The target was a bacterial Activator of Hsp90 ATPase homologue 1/2-like C-terminal domain-containing protein, or one domain of it: MPKTIKQSVVLKGSPHQVYEMLMDEKIHAAFTGAGAKISRKKGGKFTAWDDYIEGTNLELVPDEKIVQKWRASDWPEGEYSEATFEMEKTKGGTKLTFTQTGMPDGNYADIKKGWVEFYWEPMEKFLGK

The starting design was a 63-residue minibinder: NQKDFYELQLALMAVRSLIEAGAPRGDIEEAIEEVRRLAAENPDRRQAERFRERLDRVLRAAQ

Computed backbone of the complex, before any changes:
Amino acid sequence: MPKTIKQSVVLKGSPHQVYEMLMDEKIHAAFTGAGAKISRKKGGKFTAWDDYIEGTNLELVPDEKIVQKWRASDWPEGEYSEATFEMEKTKGGTKLTFTQTGMPDGNYADIKKGWVEFYWEPMEKFLGK
Amino acid sequence: NQKDFYELQLALMAVRSLIEAGAPRGDIEEAIEEVRRLAAENPDRRQAERFRERLDRVLRAAQ
């Protein structure tokens, strides 16, 4: 069975702030501590984590939705997952719903924990300043 | 591999967190040594070099 990651977090920032953390290469670098180069265009390429992650923007709806082809450099060649970020305004800030499909079977558990430890938790800390 | 990347990333985050918390210098130095050990053990030499550079940036930003 193909495995799916589905996670939700409420972040104490506006949908615009959350969207910019994910799409602005300087802000992304600030909360992750690693370099990123991110096109803001549909079909544009990105790298993150000092080139460890790379992919392509498939769908961009400002402040609402990001869909990307996404892979780590040590995955089997040509294998990409699809990562979807959805941002909804809530009373507590933004509900971010994250879905990822198409990961190599051996990478699922590490990737699942990695989103929590390397994205949601650091984003919470960044926004709580 | 991806597990090696994740271990290095977590170790580097620990250095940042200890510095931010004002932890004792000895604890910070132990965390720094852990990053350096994991980088030295990493068979991906480009990845190891990039983590050493990131550690250096974290330490410079703390001054």
């Amino acid at each position: 069975m193909p495995k799916t990651i589905k996670q939700s977090v409420v972040l104490k920032g506006s949908p615009h702030q959350v969207y910019e953390m994910l799409m602005d290469e300087k802000i992304h670098a600030a909360f992750t501590g690693a370099g990123a180069k991110i096109s803001r265009k549909k079909g544009g390429k990105f790298t993150a984590w000092d080139d460890y992650i790379e992919g392509t923007n498939l769908e961009l709806v400002p402040d609402e939705k990001i869909v990307q082809k996404w892979r780590a450099s040590d995955w089997p060649e040509g294998e990409y997952s699809e990562a979807t970020f959805e941002m909804e305004k809530t009373k507590g800030g933004t509900k971010l719903t994250f879905t990822q499909t198409g990961m190599p079977d051996g990478n699922y558990a590490d990737i699942k924990k990695g989103w929590v430890e390397f994205y949601w938790e650091p984003m919470e800390k960044f926004l709580g300043k | 591999n991806q597990k090696d990347f994740y271990e290095l990333q977590l170790a580097l985050m620990a250095v940042r967190s200890l510095i931010e918390a004002g932890a004792p210098r000895g604890d910070i130095e132990e965390a720094i040594e852990e990053v350096r050990r994991l980088a030295a053990e990493n068979p991906d030499r480009r990845q190891a070099e990039r983590f050493r550079e990131r550690l250096d940036r974290v330490l410079r930003a703390a001054q």

The site centred on the target's aromatic Trp49, Tyr52 and Phe118, bordered by acidic residues including Asp50, Asp51, Asp74, Asp110 and Glu117. The binder's first helix laid Phe5, Tyr6, Gln9, Leu10 and Met13 across this surface, while its third helix paired Arg50, Arg54 and Arg57 with the target's Asp50–Asp51 loop. All structures, and every gain, loss or lack of change described here, were computed rather than measured.

Trial 1 swapped Asn1 to Trp at the binder's N-terminus, where the asparagine only grazed target Asp74. Predicted binding was essentially unchanged, and the starting design remained the running best. The tryptophan lay against target Trp49, Tyr52, Trp70, Ile111, Gly114, Phe118 and Tyr119, while binder Gln2 traded its hydrogen bonds to target Asp74 and Trp75 for one to Tyr52. That rearrangement may have offset the added packing.

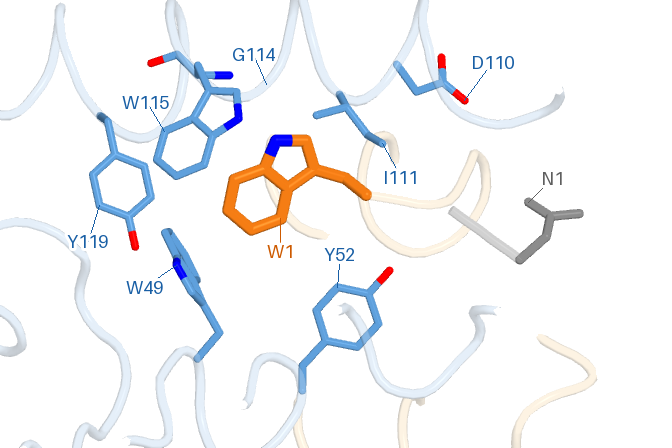
Asn1 to Trp, with the old side chain in gray, the new one in orange, and target residues including Trp49, Tyr52 and Ile111 in blue. Throughout, dashed lines are the polar contacts of just the one model drawn; only those that persist from model to model count as bonds in the text.

Trial 2 changed Phe5 to Glu in the first helix, replacing a ring that rested against target Trp49 and Tyr52. Predicted binding was far weaker. The variant could not be placed reliably on the target, but a carboxylate would probably pay heavily for shedding water beside these aromatic rings.

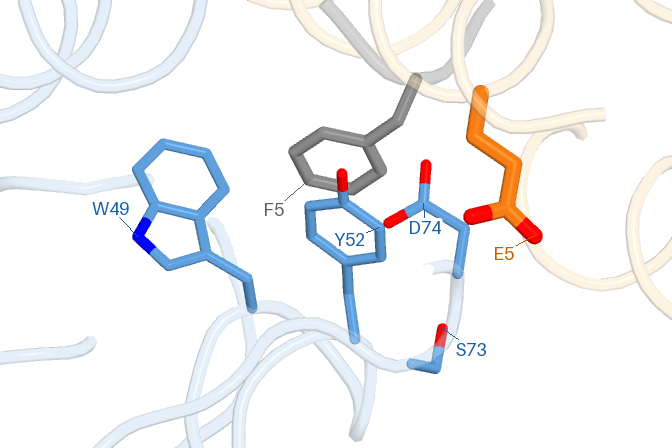
Phe5 to Glu, beside target Trp49, Tyr52 and Asp74.

Trial 3 combined Arg50 to Tyr and Arg54 to Trp in the third helix. Arg50 had formed a salt bridge with target Asp51, and Arg54 had formed one with target Asp50 while hydrogen-bonding to the backbone of Gly33. The calculation strongly disfavored the pair and gave no dependable geometry. Lost charge pairing or added bulk at either position could have been responsible.

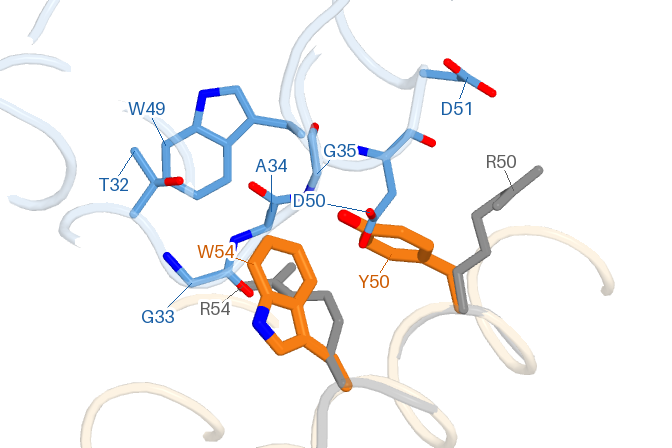
Arg50 to Tyr and Arg54 to Trp, overlaid on the earlier pose near target Gly33, Asp50 and Asp51.

In trial 4, the swap was Tyr6 to Leu, at a first-helix position that contacted target Asp110, Ile111, Gly114 and Phe118. The modelled interaction got much weaker, and its arrangement was uncertain. A glycine leaves a shallow spot on a helix, and leucine may have been too short to cover the surface around target Gly114 as the ring had.

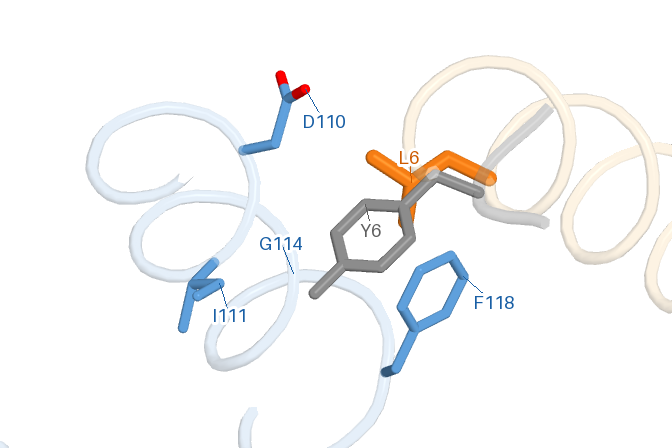
Tyr6 to Leu, facing target Asp110, Ile111, Gly114 and Phe118.

Trial 5 changed Gln2 to Gly in the N-terminal loop. The glutamine had hydrogen-bonded to target Trp75 and Asn107, leaned on Ile111 and made a backbone hydrogen bond with Asp74. Predicted binding improved, and this design became the running best. Glycine kept only the backbone bond, so the contacts did not explain the gain. A more flexible, less crowded terminus may have settled more easily against the target.

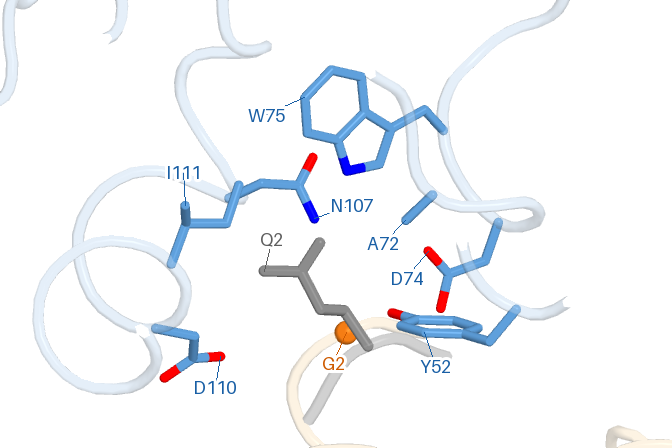
Gln2 to Gly, near target Asp74, Trp75, Asn107 and Ile111.

Trial 6 paired Phe5 to Tyr with Met13 to Gln, both in the first helix. Phe5 had lain against target Trp49 and Tyr52, and Met13 against target Phe118. Predicted binding was sharply reduced, with no trustworthy placement. Each swap put a polar group into a nonpolar contact, and either could have caused the loss.

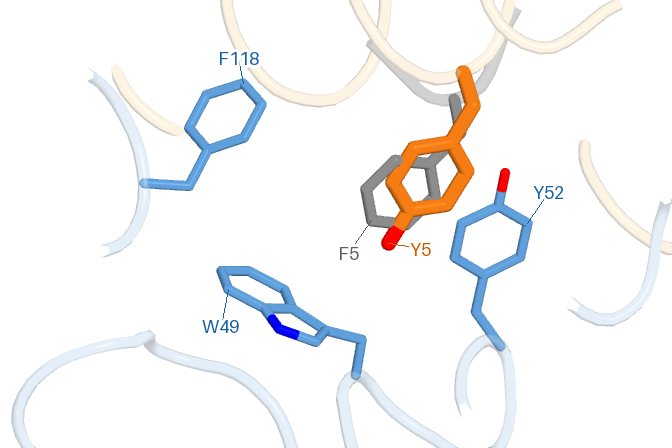
Phe5 to Tyr, among target Trp49, Tyr52 and Phe118.

Trial 7 swapped Glu20 to Ile farther along the first helix, where the glutamate had no persistent target partner in that model. The calculation disfavored the change. Isoleucine found no partner either, leaving the result unexplained by direct contacts, although a longer-range electrostatic attraction may have been lost.

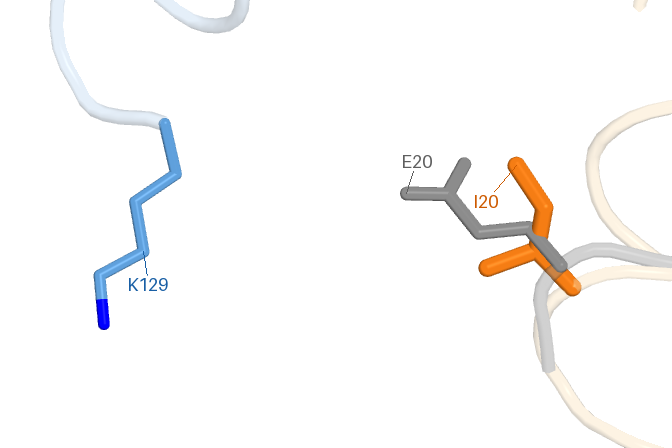
Glu20 to Ile, with target Lys129.

Trial 8 introduced Asn1 to Asp and Lys3 to Tyr, replacing residues that only brushed target Asp74 and Asp110, respectively. Predicted binding was weaker. Neither new residue held on to the target, binder Gly2 lost its bond to target Asp74, and binder Arg54 moved its hydrogen bond from the backbone of target Gly33 to that of Trp49. Both swaps made the terminus more negative, which probably suited its acidic surroundings poorly.

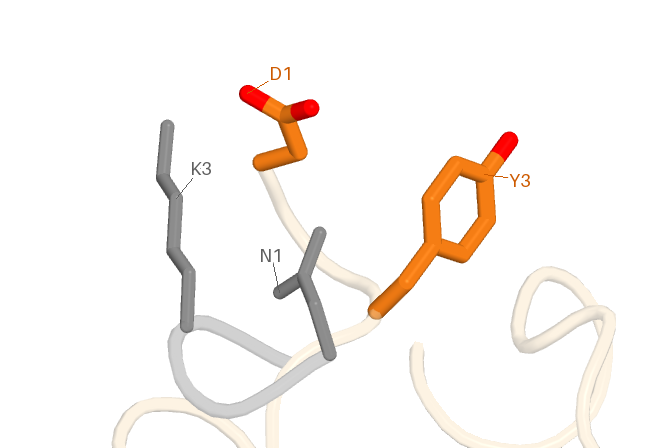
Asn1 to Asp and Lys3 to Tyr, with no target residue near enough to be drawn.

Trial 9 made two first-helix swaps, Phe5 to Leu and Arg16 to His. Phe5 had contacted target Trp49 and Tyr52, whereas Arg16 scarcely reached target Gly33. The modelled interaction became far weaker, and the binder's position was unresolved. Leucine may have been a poor substitute for a flat ring despite being hydrophobic, though an effect of the histidine could not be excluded.

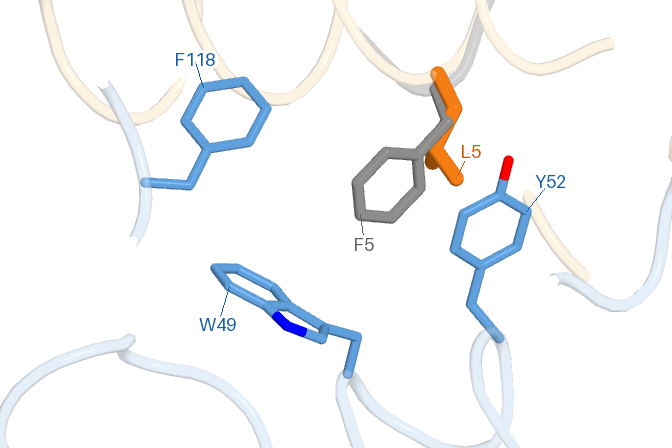
Phe5 to Leu, overlaid on the earlier pose beside target Trp49, Tyr52 and Phe118.

Trial 10 changed Tyr6 to Val and Leu10 to Val. In the running best, both original residues touched target Phe118, and Tyr6 also met target Lys113 and hydrogen-bonded to Glu117. This combination was heavily disfavored by the calculation. No reliable complex emerged, but valine is short and a relatively poor helix former, so both reach and helix stability may have suffered.

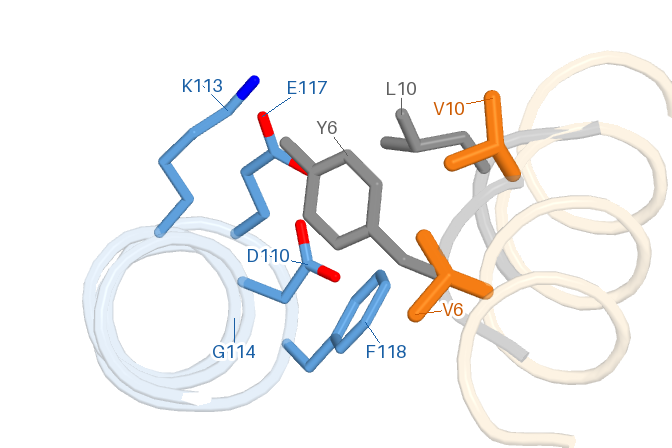
Tyr6 to Val and Leu10 to Val, opposite target Lys113, Glu117 and Phe118.

Trial 11 introduced Asn1 to Met and Lys3 to Arg, where the old residues made only glancing contact with target Asp74 and Asp110. Predicted binding was stronger, and both swaps joined Gly2 in the running best. Met1 nestled against target Tyr52, Ile111, Gly114 and Phe118 and made a backbone hydrogen bond with Asn107. Arg3 formed a salt bridge with target Asp110, and Gly2 added a backbone bond to target Tyr52. Unlike the earlier tryptophan, methionine reached this hydrophobic patch with the neighbouring bond to target Asp74 intact. That may have helped, although the two swaps were not tested separately.

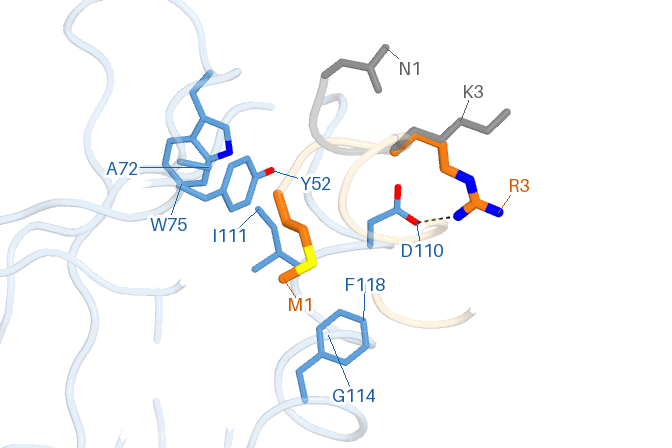
Asn1 to Met and Lys3 to Arg, with target Tyr52, Asp110, Ile111 and Phe118.

In trial 12, Arg46 to Lys altered a third-helix residue that formed a salt bridge with target Asp51. Predicted binding stayed about the same, and the swap was not kept. Lysine made no lasting target contact, while binder Tyr6 gained packing against target Glu117. The salt bridge apparently contributed little, or its loss was compensated.

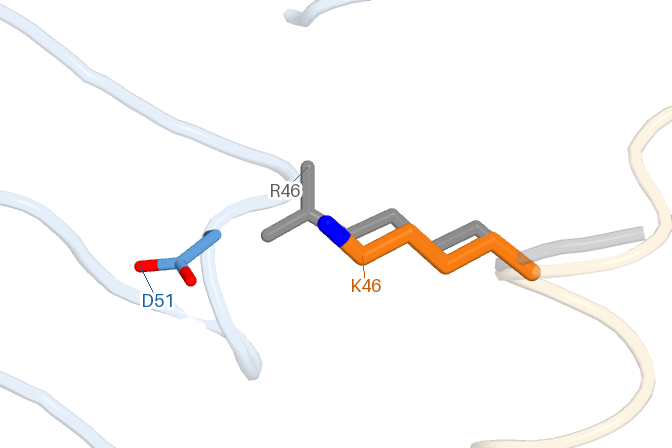
Arg46 to Lys, near target Asp51.

Trial 13 combined Gln47 to Ile and Arg54 to Lys in the third helix. Gln47 had skimmed target Tyr52 and Asp74, while Arg54 had hydrogen-bonded to the backbone of target Gly33 and rested on Ala34 and Trp49. Predicted binding was greatly reduced, and the new contacts could not be established. Lysine preserved the charge, so arginine's shape and hydrogen bonding may have mattered, unless the isoleucine was responsible.

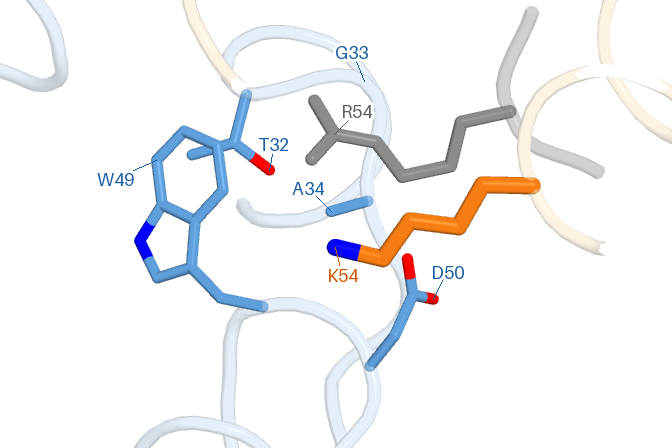
Arg54 to Lys, beside target Gly33, Ala34, Trp49 and Asp50.

Trial 14 paired Phe5 to Met with Gln47 to Arg. The phenylalanine had sat against target Trp49 and Tyr52, and the glutamine at the fringe of target Tyr52 and Asp74. The calculation strongly disfavored the variant and left its placement in doubt. A flexible methionine may not have reproduced the ring's packing, but the arginine could also have contributed.

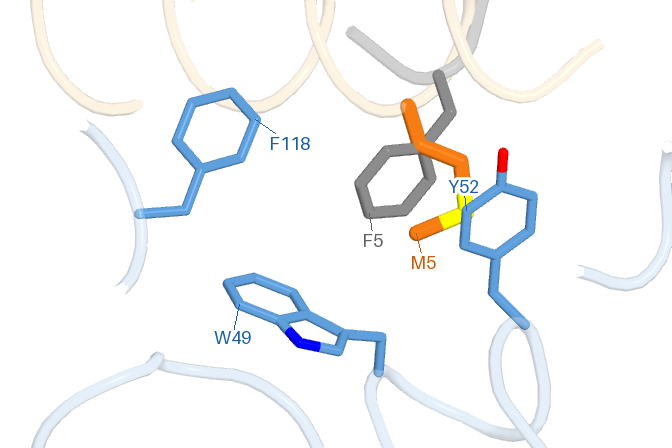
Phe5 to Met, overlaid on the earlier pose with target Trp49, Tyr52 and Phe118.

Trial 15 swapped Glu20 to Trp and Arg54 to Gln. By this stage Glu20 formed a salt bridge with target Lys125, and Arg54 still engaged target Gly33, Ala34 and Trp49. The modelled interaction got much weaker. Trp20 had no consistent partner, and Gln54 hydrogen-bonded to target Asp50 instead. That bond presumably could not replace both the ion pair and the arginine's fit against the loop.

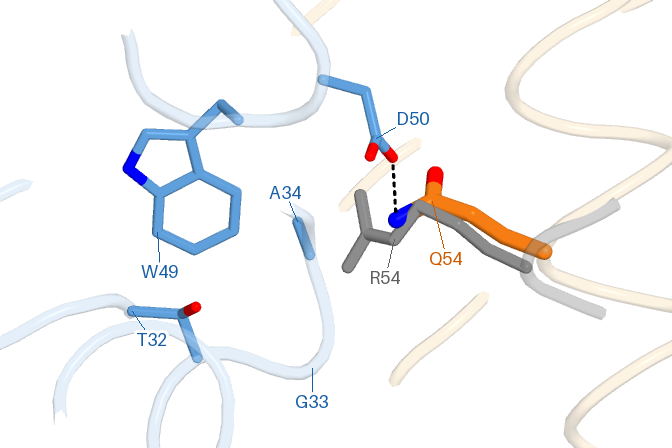
Arg54 to Gln, near target Gly33, Ala34, Trp49 and Asp50.

Trial 16 changed Phe5 to Trp and Arg54 to Leu, altering the first helix's contact with target Trp49 and Tyr52 and the third helix's with target Gly33, Ala34 and Trp49. Predicted binding was far weaker. Trp5 touched only target Tyr52, Leu54 touched only target Asp50, and binder Arg46 lost its salt bridge. The larger ring may have fitted poorly, and leucine's side chain could not donate a hydrogen bond, but neither effect was isolated.

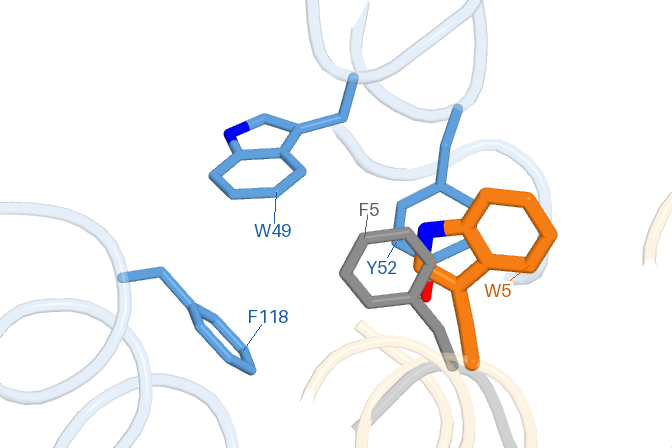
Phe5 to Trp, among target Trp49, Tyr52 and Phe118.

Trial 17 combined Gly2 to Ser and Tyr6 to Ala. Gly2 had made backbone bonds with target Tyr52 and Asp74, while Tyr6 had contacted target Asp110, Lys113 and Phe118 and hydrogen-bonded to Glu117. A large reduction in predicted binding followed. Serine still bonded to both of glycine's partners, but alanine reached only target Phe118. Binder Met1 lost its backbone bond and Arg3 and Arg46 their salt bridges, although Arg54 regained one with target Asp50. Removal of the ring was a plausible cause, in line with trial 4, though serine may have shared in the loss.

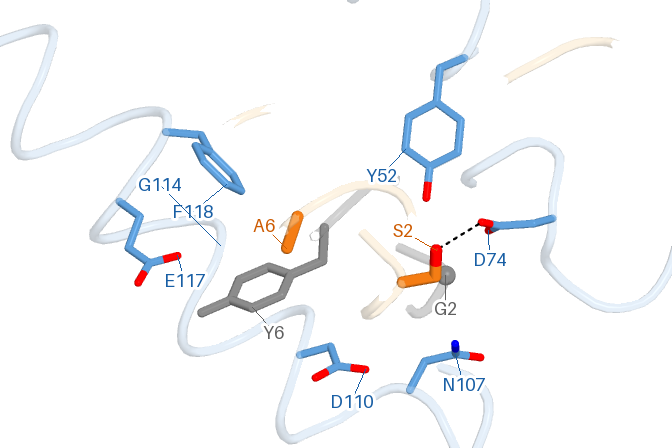
Gly2 to Ser and Tyr6 to Ala, with target Tyr52, Asp74, Glu117 and Phe118.

Trial 18 swapped Ser17 to Asp in the first helix and Arg50 to Asn in the third. Ser17 had no regular target contact, whereas Arg50 lay against target Asp50, hydrogen-bonded to its backbone and formed a salt bridge with Asp51. The calculation favored the pair, which entered the running best. Asp17 formed a salt bridge with target Lys125, and Asn50 touched and hydrogen-bonded to target Asp50. Binder Tyr6 gained packing against target Glu117, while binder Arg46 lost its bridge to target Asp51. The new ion pair and compact polar contact may together have outweighed the lost bridges.

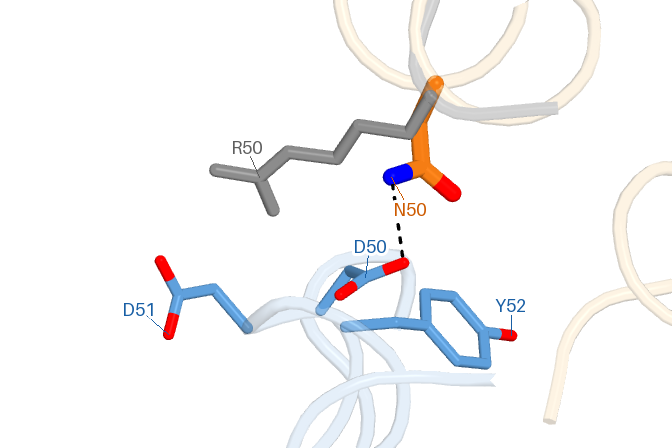
Binder Arg50 to Asn, beside target Asp50, Asp51 and Tyr52.

The design from trial 18 was the best overall, carrying Met1, Gly2, Arg3, Asp17 and Asn50. Its interface was modelled with confidence, and its predicted binding was far stronger than that of the starting design. Its sequence was: MGRDFYELQLALMAVRDLIEAGAPRGDIEEAIEEVRRLAAENPDRRQAENFRERLDRVLRAAQ

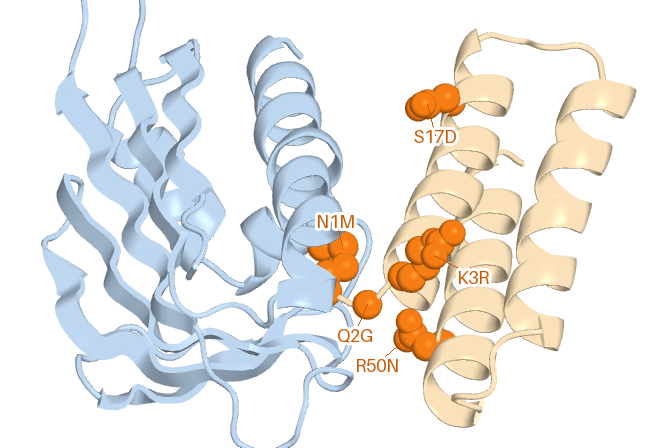
The whole final complex, with the target in pale blue, the binder in pale orange and side chains that differ from the start as orange spheres.

Overall, the predictions favored a first helix that covered the target's aromatic surface, with binder Phe5 against target Trp49 and Tyr52, and binder Tyr6 along target Asp110, Lys113, Glu117 and Phe118. Binder Gln9, Leu10 and Met13 completed this face, although none was varied alone. At the N-terminus, they favored Gly2 for backbone hydrogen bonding, flanked by a flexible, hydrophobic Met1 and a positive Arg3, whose salt bridge was not evident in the final model. At the edges, they favored acidic residues at binder positions 17 and 20 facing target Lys125, and Arg54 against target Gly33 and Ala34. A neutral, polar Asn50 served well alongside Asp17, and salt bridges to target Asp51 appeared dispensable.

The calculation disfavored every variant that replaced binder Phe5, Tyr6, Glu20 or Arg54, as well as the one with a more negative N-terminus. The evidence for Arg54 and for terminal charge came only from paired swaps. The clearest changes to avoid, each predicted to weaken binding on its own, were a carboxylate at position 5, a smaller aliphatic side chain at position 6 and a hydrophobic replacement for the acid at position 20.